# Side-chain swaps in a minibinder against a PAS domain-containing protein

The target was a PAS domain-containing protein from Alphaproteobacteria.

Target sequence: MSMFRAQLLLEEQRRLFDVWAHAAAGAEMPSRESFQPRAFGPLLPFISLIETRHAEAPRVRVAGSALRDVFGDDPRTCLIQSDLPGSGETILRVARDRKPSCGVAPAESGLPGQAVRFWLRLPLGCAHEVEAVIGLDIALSGARAPNWALQRMMTA

Starting binder sequence: GRFRFHLRVYVKRTPEQLRAIQLAAIALRLESVGRGNKADVSVEFEMDGDDVYLHDLKIEIES

Predicted complex (target, then binder):
Amino acid sequence: MSMFRAQLLLEEQRRLFDVWAHAAAGAEMPSRESFQPRAFGPLLPFISLIETRHAEAPRVRVAGSALRDVFGDDPRTCLIQSDLPGSGETILRVARDRKPSCGVAPAESGLPGQAVRFWLRLPLGCAHEVEAVIGLDIALSGARAPNWALQRMMTA
Amino acid sequence: GRFRFHLRVYVKRTPEQLRAIQLAAIALRLESVGRGNKADVSVEFEMDGDDVYLHDLKIEIES
Repeated sequence: MSMFRAQLLLEEQRRLFDVWAHAAAGAEMPSRESFQPRAFGPLLPFISLIETRHAEAPRVRVAGSALRDVFGDDPRTCLIQSDLPGSGETILRVARDRKPSCGVAPAESGLPGQAVRFWLRLPLGCAHEVEAVIGLDIALSGARAPNWALQRMMTA
Repeated sequence: GRFRFHLRVYVKRTPEQLRAIQLAAIALRLESVGRGNKADVSVEFEMDGDDVYLHDLKIEIES
């Protein structure tokens, strides 16, 4: 069991990580082509795919329909051209260093009460080149978040 | 007033310690929002083989 997976507090983060690790099939990471979207199911609205072969010009190829609400702005801008946690430099570092990353950050979403954004970044490619980074971004609502935080503190 | 704390580290901790840091950050953000204060709280972890490292911890509170 990866100690990194233990830091993924949301089931959605764990599910994407598990799909990614399964698709890697013992390799360091899965190829972009072997990573099939139908395995995502309800995760698709929160998924992004960023092409990173040209580090000077990363490009968002896929941005799930929920991401505008998660970021409170255009996800293509937020993922590439911002210094928000998990964006910009983080995505390029994941591609450069070939190391998954995850975290939590403030959320100022377009939906009331969503205060915390959970994120995950995973590299896709082959042994000599990371071609893309797949991302997940989910914001918690205020009504949901207090019960969830209490549950986690009581079981930690 | 403003309080800022930024710690960038690359340290190995137990999974329980890292989870506690993450949960504390989440709780701090949720309580400040509930009071109408702004707290910018972020935590970042990085996977390295079978290990996990705390990469960044940032807390900024504006009262």

All structures and changes in binding described here were predicted by computation, and none was measured.

## V33A and M47I

The starting binder served as the first baseline. Its Val33, in helix 1, had no lasting target contact, while Met47, in strand 2, lay against target Phe4, Phe17 and Pro100 and shared a backbone hydrogen bond with Pro100. According to the model, V33A with M47I probably lowered affinity greatly.

The mutant could not be placed reliably on the target. Branched isoleucine may have fitted poorly where flexible methionine had lain, although neither swap was tested alone.

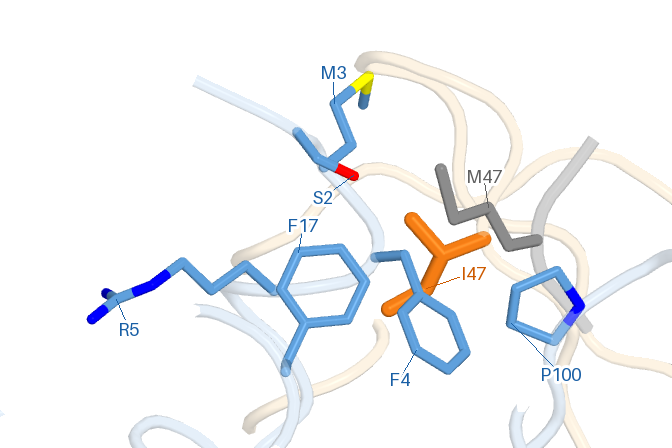
M47I overlaid on the baseline pose, with the old side chain gray, the new one orange and target residues, including Phe4, Phe17 and Pro100, blue. Dashes in these pictures mark polar contacts in a single prediction; the text follows the consensus of the predictions, so the two can differ.

## V43F

Binder Val43, in strand 2, paired its backbone with target Val104 and also packed against it. Edited by V43F, the binder was predicted to bind much less strongly.

Phe43 kept both interactions, but binder Ile26 lost contact with target Val116. The large ring probably crowded the space between the helix and the target.

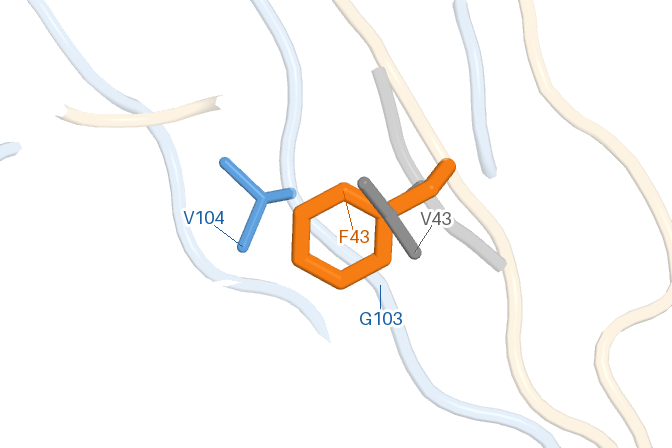
V43F beside target Gly103 and Val104.

## V41I and E46V

In binder strand 2, Val41 only grazed target Val104, Ala105 and Pro106. Glu46 formed a salt bridge with target Arg93, touched Lys99 and lay near the like-charged Asp97. With V41I and E46V, the modelled complex seemed about as tightly bound, and the baseline stood.

Ile41 remained peripheral, and Val46 kept only the Lys99 contact. Losing an attraction and a repulsion together may have cost little, or the two swaps may have offset each other.

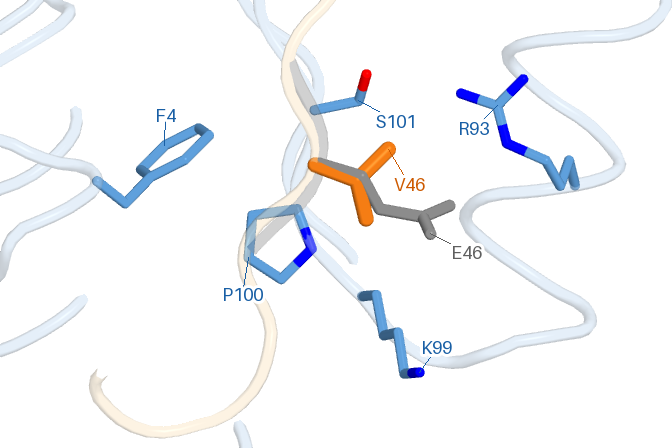
E46V near target Arg93 and Lys99.

## I26P and D48E

Binder Ile26, in helix 1, rested on target Val104, Val116 and Phe118, while Asp48, in strand 2, formed a salt bridge with target Lys99. For I26P with D48E, the computed result was a large loss of binding.

No dependable pose emerged. Proline was the likelier cause, since it disrupts helical hydrogen bonding whereas D48E preserves charge, but the swaps were not separated.

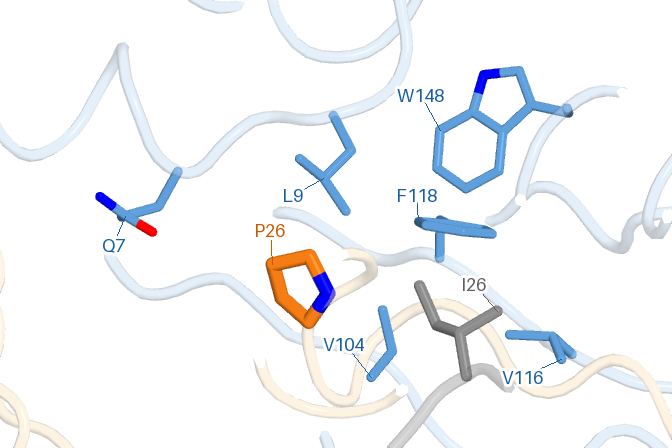
I26P overlaid on the baseline pose, facing target Val104, Val116 and Phe118.

## E44N and M47Q

Binder Glu44, in strand 2, made a salt bridge to target Arg93, hydrogen-bonded to Ser101 and touched Trp119. Met47 lay against target Phe4, Phe17 and Pro100. E44N with M47Q registered essentially no change in predicted binding and was not retained.

Asn44 kept only Trp119. Gln47 lost Phe17 but preserved the other packing and the backbone bond, suggesting that an unbranched polar chain could stand in for methionine.

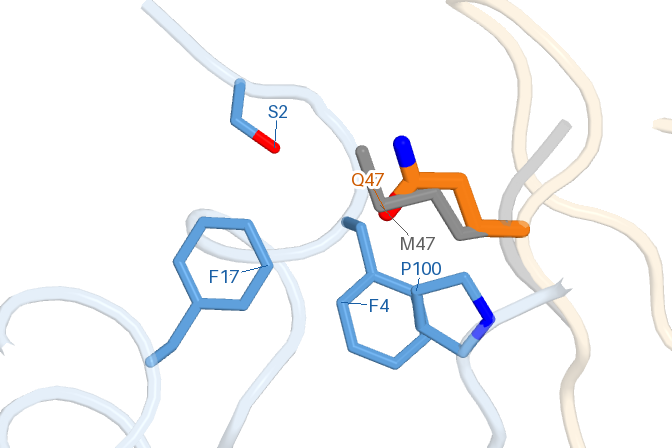
M47Q among target Phe4, Phe17 and Pro100.

## V52Q

Binder Val52, in strand 3, nestled against target Met3, Phe4 and Gln7. The model indicated that V52Q probably reduced affinity sharply.

The mutant's placement was uncertain. A longer, polar side chain presumably suited this largely hydrophobic patch poorly, because burying an amide without hydrogen-bond partners is costly.

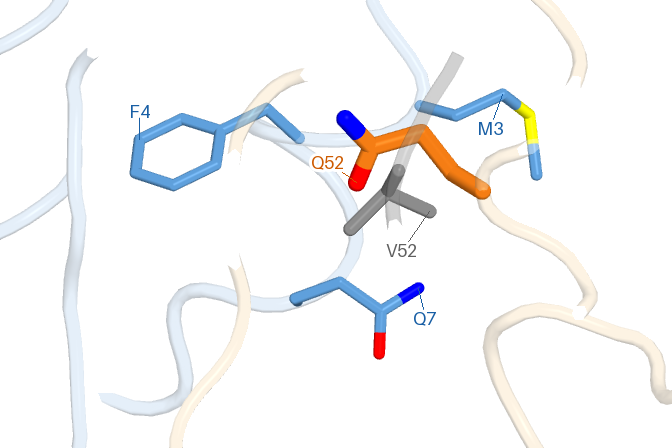
V52Q with target Met3, Phe4 and Gln7.

## L23Q and V43Y

Binder Leu23, in helix 1, touched target Met153, and Val43 paired with target Val104. Carrying L23Q and V43Y, the binder was expected to bind far more weakly.

Both new residues kept those partners, but binder Ile26 lost target Val104 and Val116, and binder Arg29 moved from target Pro106 to Gln114. The resemblance to V43F suggested crowding by the ring, though L23Q may have contributed.

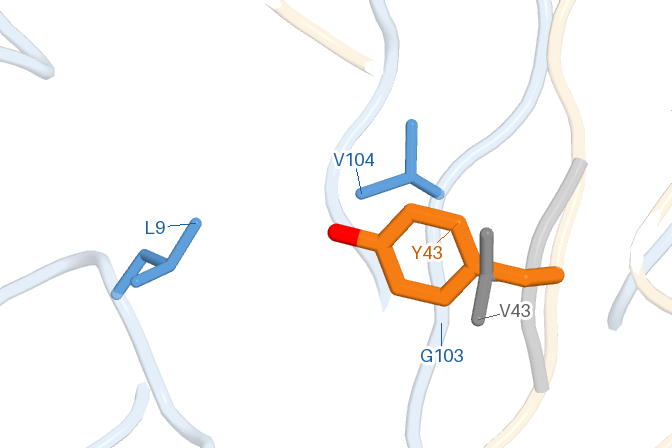
V43Y near target Leu9, Gly103 and Val104.

## L18K

Binder Leu18, in helix 1, leaned on target Gln7. With L18K, the predicted complex seemed much more loosely bound.

Lys18 scarcely reached Gln7. That small change did not explain so large a loss, but a charge may have been unfavorable in a partly enclosed position.

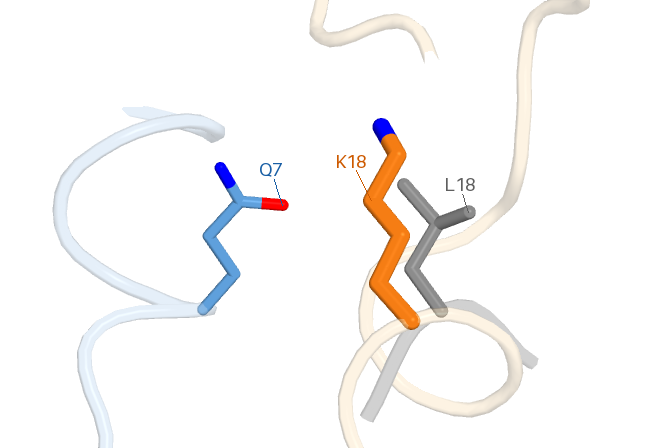
L18K beside target Gln7.

## S42M

Binder Ser42, in strand 2, contacted target Pro85 and Ala105. When binding was computed for S42M, the result was parity with the baseline, which was kept.

Met42 touched the same residues, while binder Ile26 lost target Val116. The extra hydrophobic length apparently brought no net benefit.

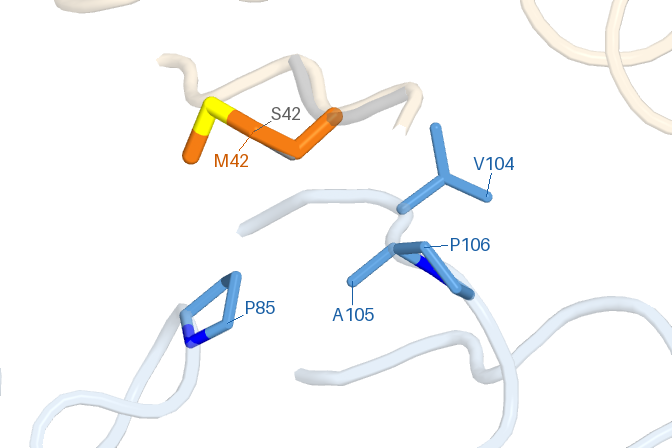
S42M near target Pro85 and Ala105.

## H55D

Binder His55, in strand 3, lay against target Arg93. H55D marked a large regression in predicted binding.

No reliable pose was found, although an acid near arginine might seem attractive. Aspartate may have been too short to pack there, or may have been repelled by the binder's own Glu44 and Glu46.

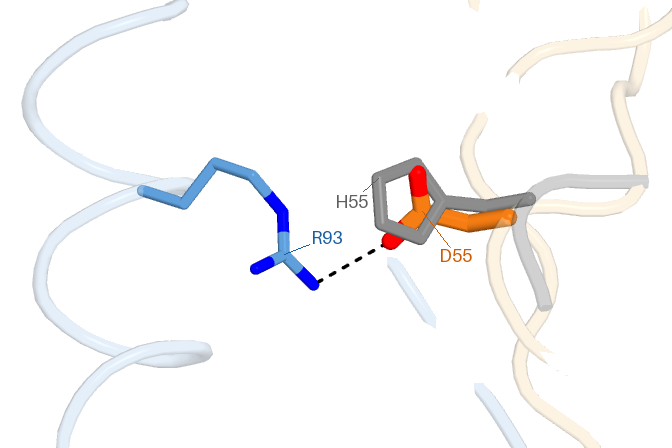
H55D beside target Arg93.

## D48M

Binder Asp48 both packed against target Lys99 and formed a salt bridge with it. Per the model, D48M probably left affinity about the same, and it was not adopted.

Met48 kept the packing without the charge pair. The salt bridge therefore seemed dispensable, as those exposed to water often are.

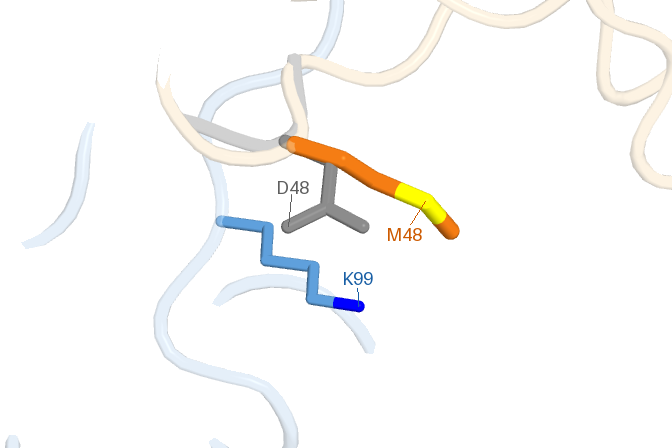
D48M beside target Lys99.

## V43K

Binder Val43 met target Val104 through packing and backbone pairing. After the V43K swap, the binder was predicted to hold the target far less strongly.

The model settled on no trustworthy pose. Taken with the phenylalanine and tyrosine mutants, this implied a need for a compact, nonpolar side chain.

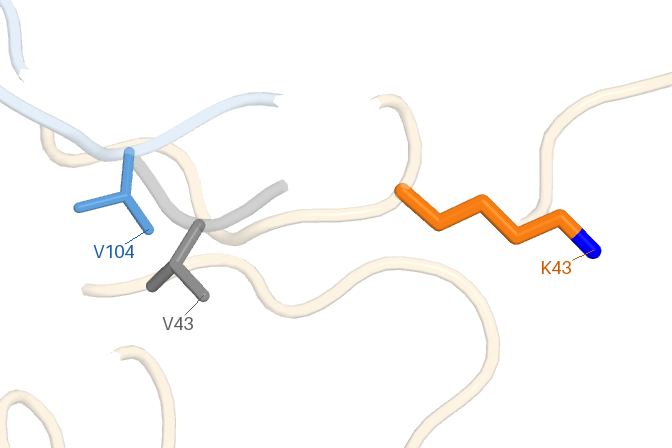
V43K overlaid on the baseline pose beside target Val104.

## V41I

Binder Val41 skirted target Val104, Ala105 and Pro106. With V41I alone, the modelled complex seemed more tightly bound, and this mutant became the baseline.

Ile41 still made little contact, but binder Pro15 and Arg19 rearranged around target Ala6 and Gln7. The added methyl group may have acted indirectly, through packing within the binder. In hindsight, E46V had probably cancelled this benefit.

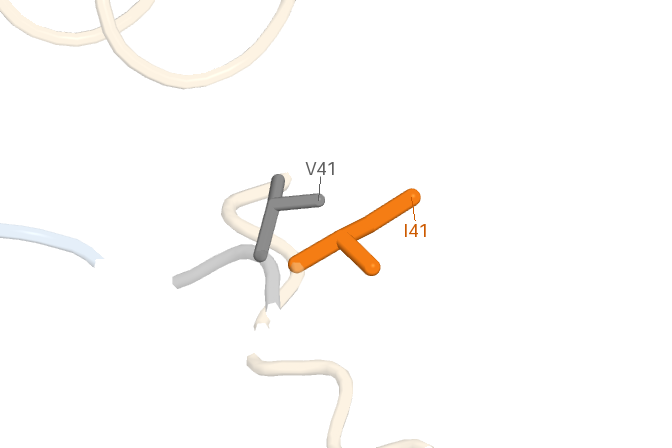
V41I, with no target residue near enough to draw.

## L18A

In the new baseline, binder Leu18 still rested on target Gln7. The computed result for L18A was a gain in binding, and the swap was carried forward with V41I.

Ala18 kept the contact, binder Val52 shifted from target Met3 to Gln7, and binder Phe45 gained a backbone hydrogen bond to target Ser101. A small, neutral residue that favors helices may have let the binder settle as lysine could not.

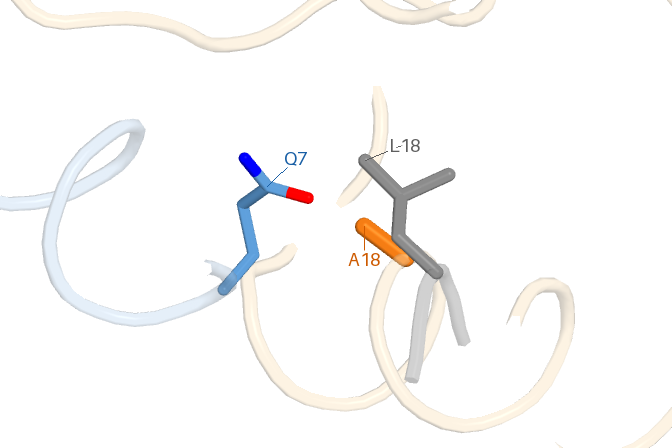
L18A beside target Gln7.

## R29Y and H55R

Binder Arg29, in helix 1, lay across target Pro106 and Val116, and His55 touched target Arg93. R29Y with H55R registered an improvement in predicted binding, and both joined the baseline.

Each new residue kept the same partners, although Arg55 brought a like charge near Arg93. Tyrosine's ring plausibly suited the nonpolar proline and valine, but neither swap could be credited alone.

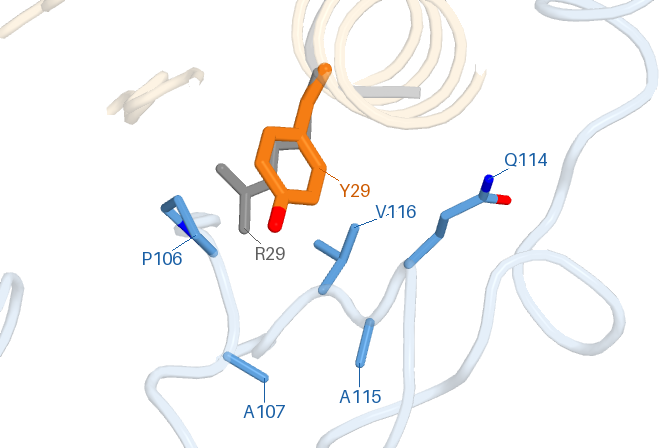
R29Y near target Pro106, Gln114 and Val116.

## D50E and R55K

Binder Asp50, in a loop, shared a backbone hydrogen bond with target Met3, and Arg55 lay against target Arg93. According to the model, D50E with R55K probably did not alter affinity, so the baseline stayed.

Both contacts persisted, though binder Glu46 lost its salt bridge to Arg93. The swaps were probably tolerated because they conserved charge and the bond at position 50 involved only backbone atoms.

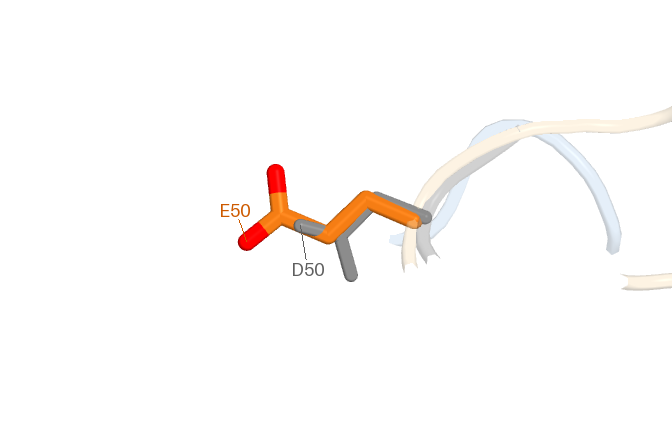
D50E, with no target residue near enough to draw.

## L30P and E44D

Binder Leu30, in helix 1, touched target Val116 and Gly142, while Glu44 engaged target Arg93 and Trp119. Edited by L30P and E44D, the binder was expected to bind much less strongly.

Asp44 kept both partners and added a hydrogen bond to target Ser101. Pro30 had no stable contact, and binder Val33 parted from target Gln114. Distortion of the helix by proline was the likelier cause, though it was not isolated.

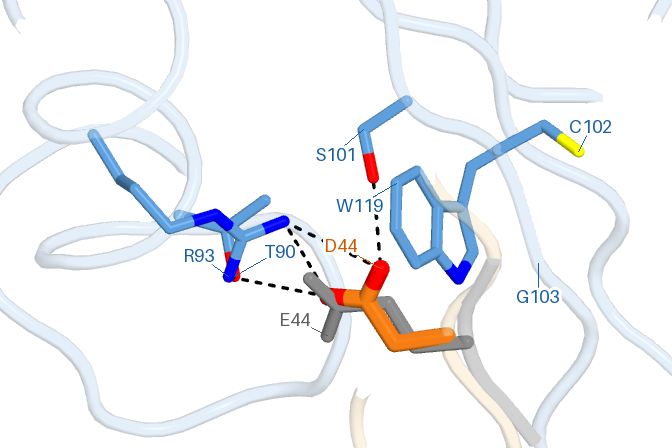
E44D among target Arg93, Ser101 and Trp119.

## L23Y

Binder Leu23 now lay against target Leu9 and Trp148. With L23Y, the predicted complex seemed just as tightly bound, and leucine was retained.

Tyr23 kept these contacts and also reached target Ala149 and Arg152. The added contacts may have been too superficial to matter.

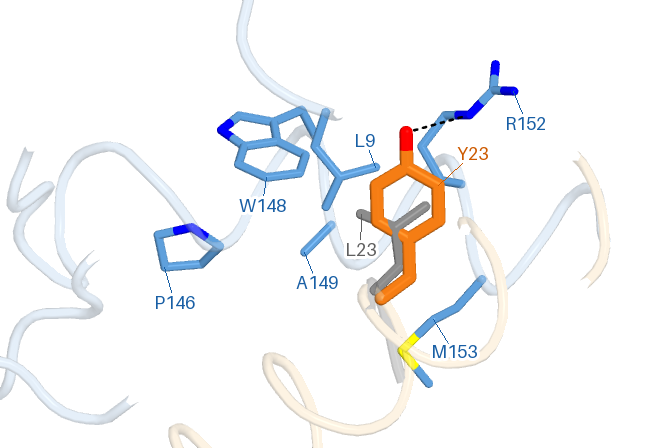
L23Y near target Leu9, Trp148, Ala149 and Arg152.

## I41V and R55Y

Binder Ile41 brushed target Val104, Ala105 and Pro106, and Arg55 packed against target Arg93. For I41V with R55Y, computed binding was on a par with the baseline, which remained in place.

Val41 stayed marginal, and Tyr55 packed against Arg93 without charge repulsion. That relief may have offset the loss of isoleucine, but the pair left this unresolved.

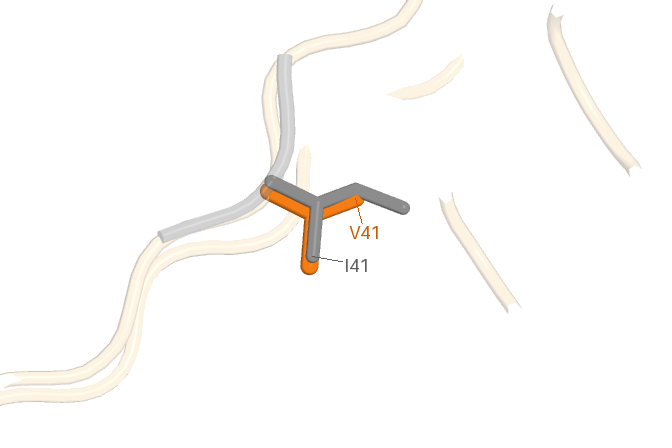
I41V, with no target residue near enough to draw.

## The design carrying L18A, R29Y, V41I and H55R

The best design combined these four swaps and was predicted to bind far better than the starting binder, with a confidently modelled interface.

Final binder sequence: GRFRFHLRVYVKRTPEQARAIQLAAIALYLESVGRGNKADISVEFEMDGDDVYLRDLKIEIES

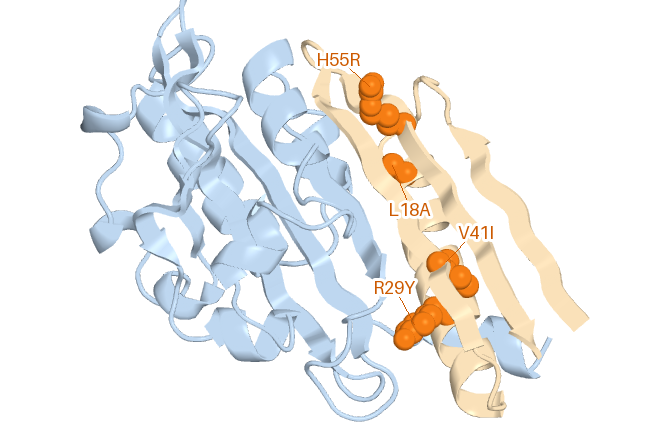
The final complex, with the target pale blue, the binder pale orange and side chains that differ from the start as orange spheres.

## What the target favored

The predictions favored a binder whose strand 2 paired its backbone, at positions 43, 45 and 47, with target Val104, Cys102 and Pro100, while helical Ile26 and Leu30 covered the hydrophobic surface around target Val116. Compact, nonpolar valine was preferred at binder positions 43 and 52, alanine at 18 and isoleucine at 41. Tyr29 and Arg55 were favored as a pair.

Binder position 47 appeared to suit a flexible, unbranched chain, position 55 a long or aromatic one against target Arg93, and position 46 probably glutamate. Positions 23, 42 and 48 accepted larger residues without benefit.

The predictions argued against rings or lysine at binder position 43, lysine at 18, glutamine at 52 and aspartate at 55. Less certainly, because these came in paired swaps, they also disfavored isoleucine at 47 and proline within the helix.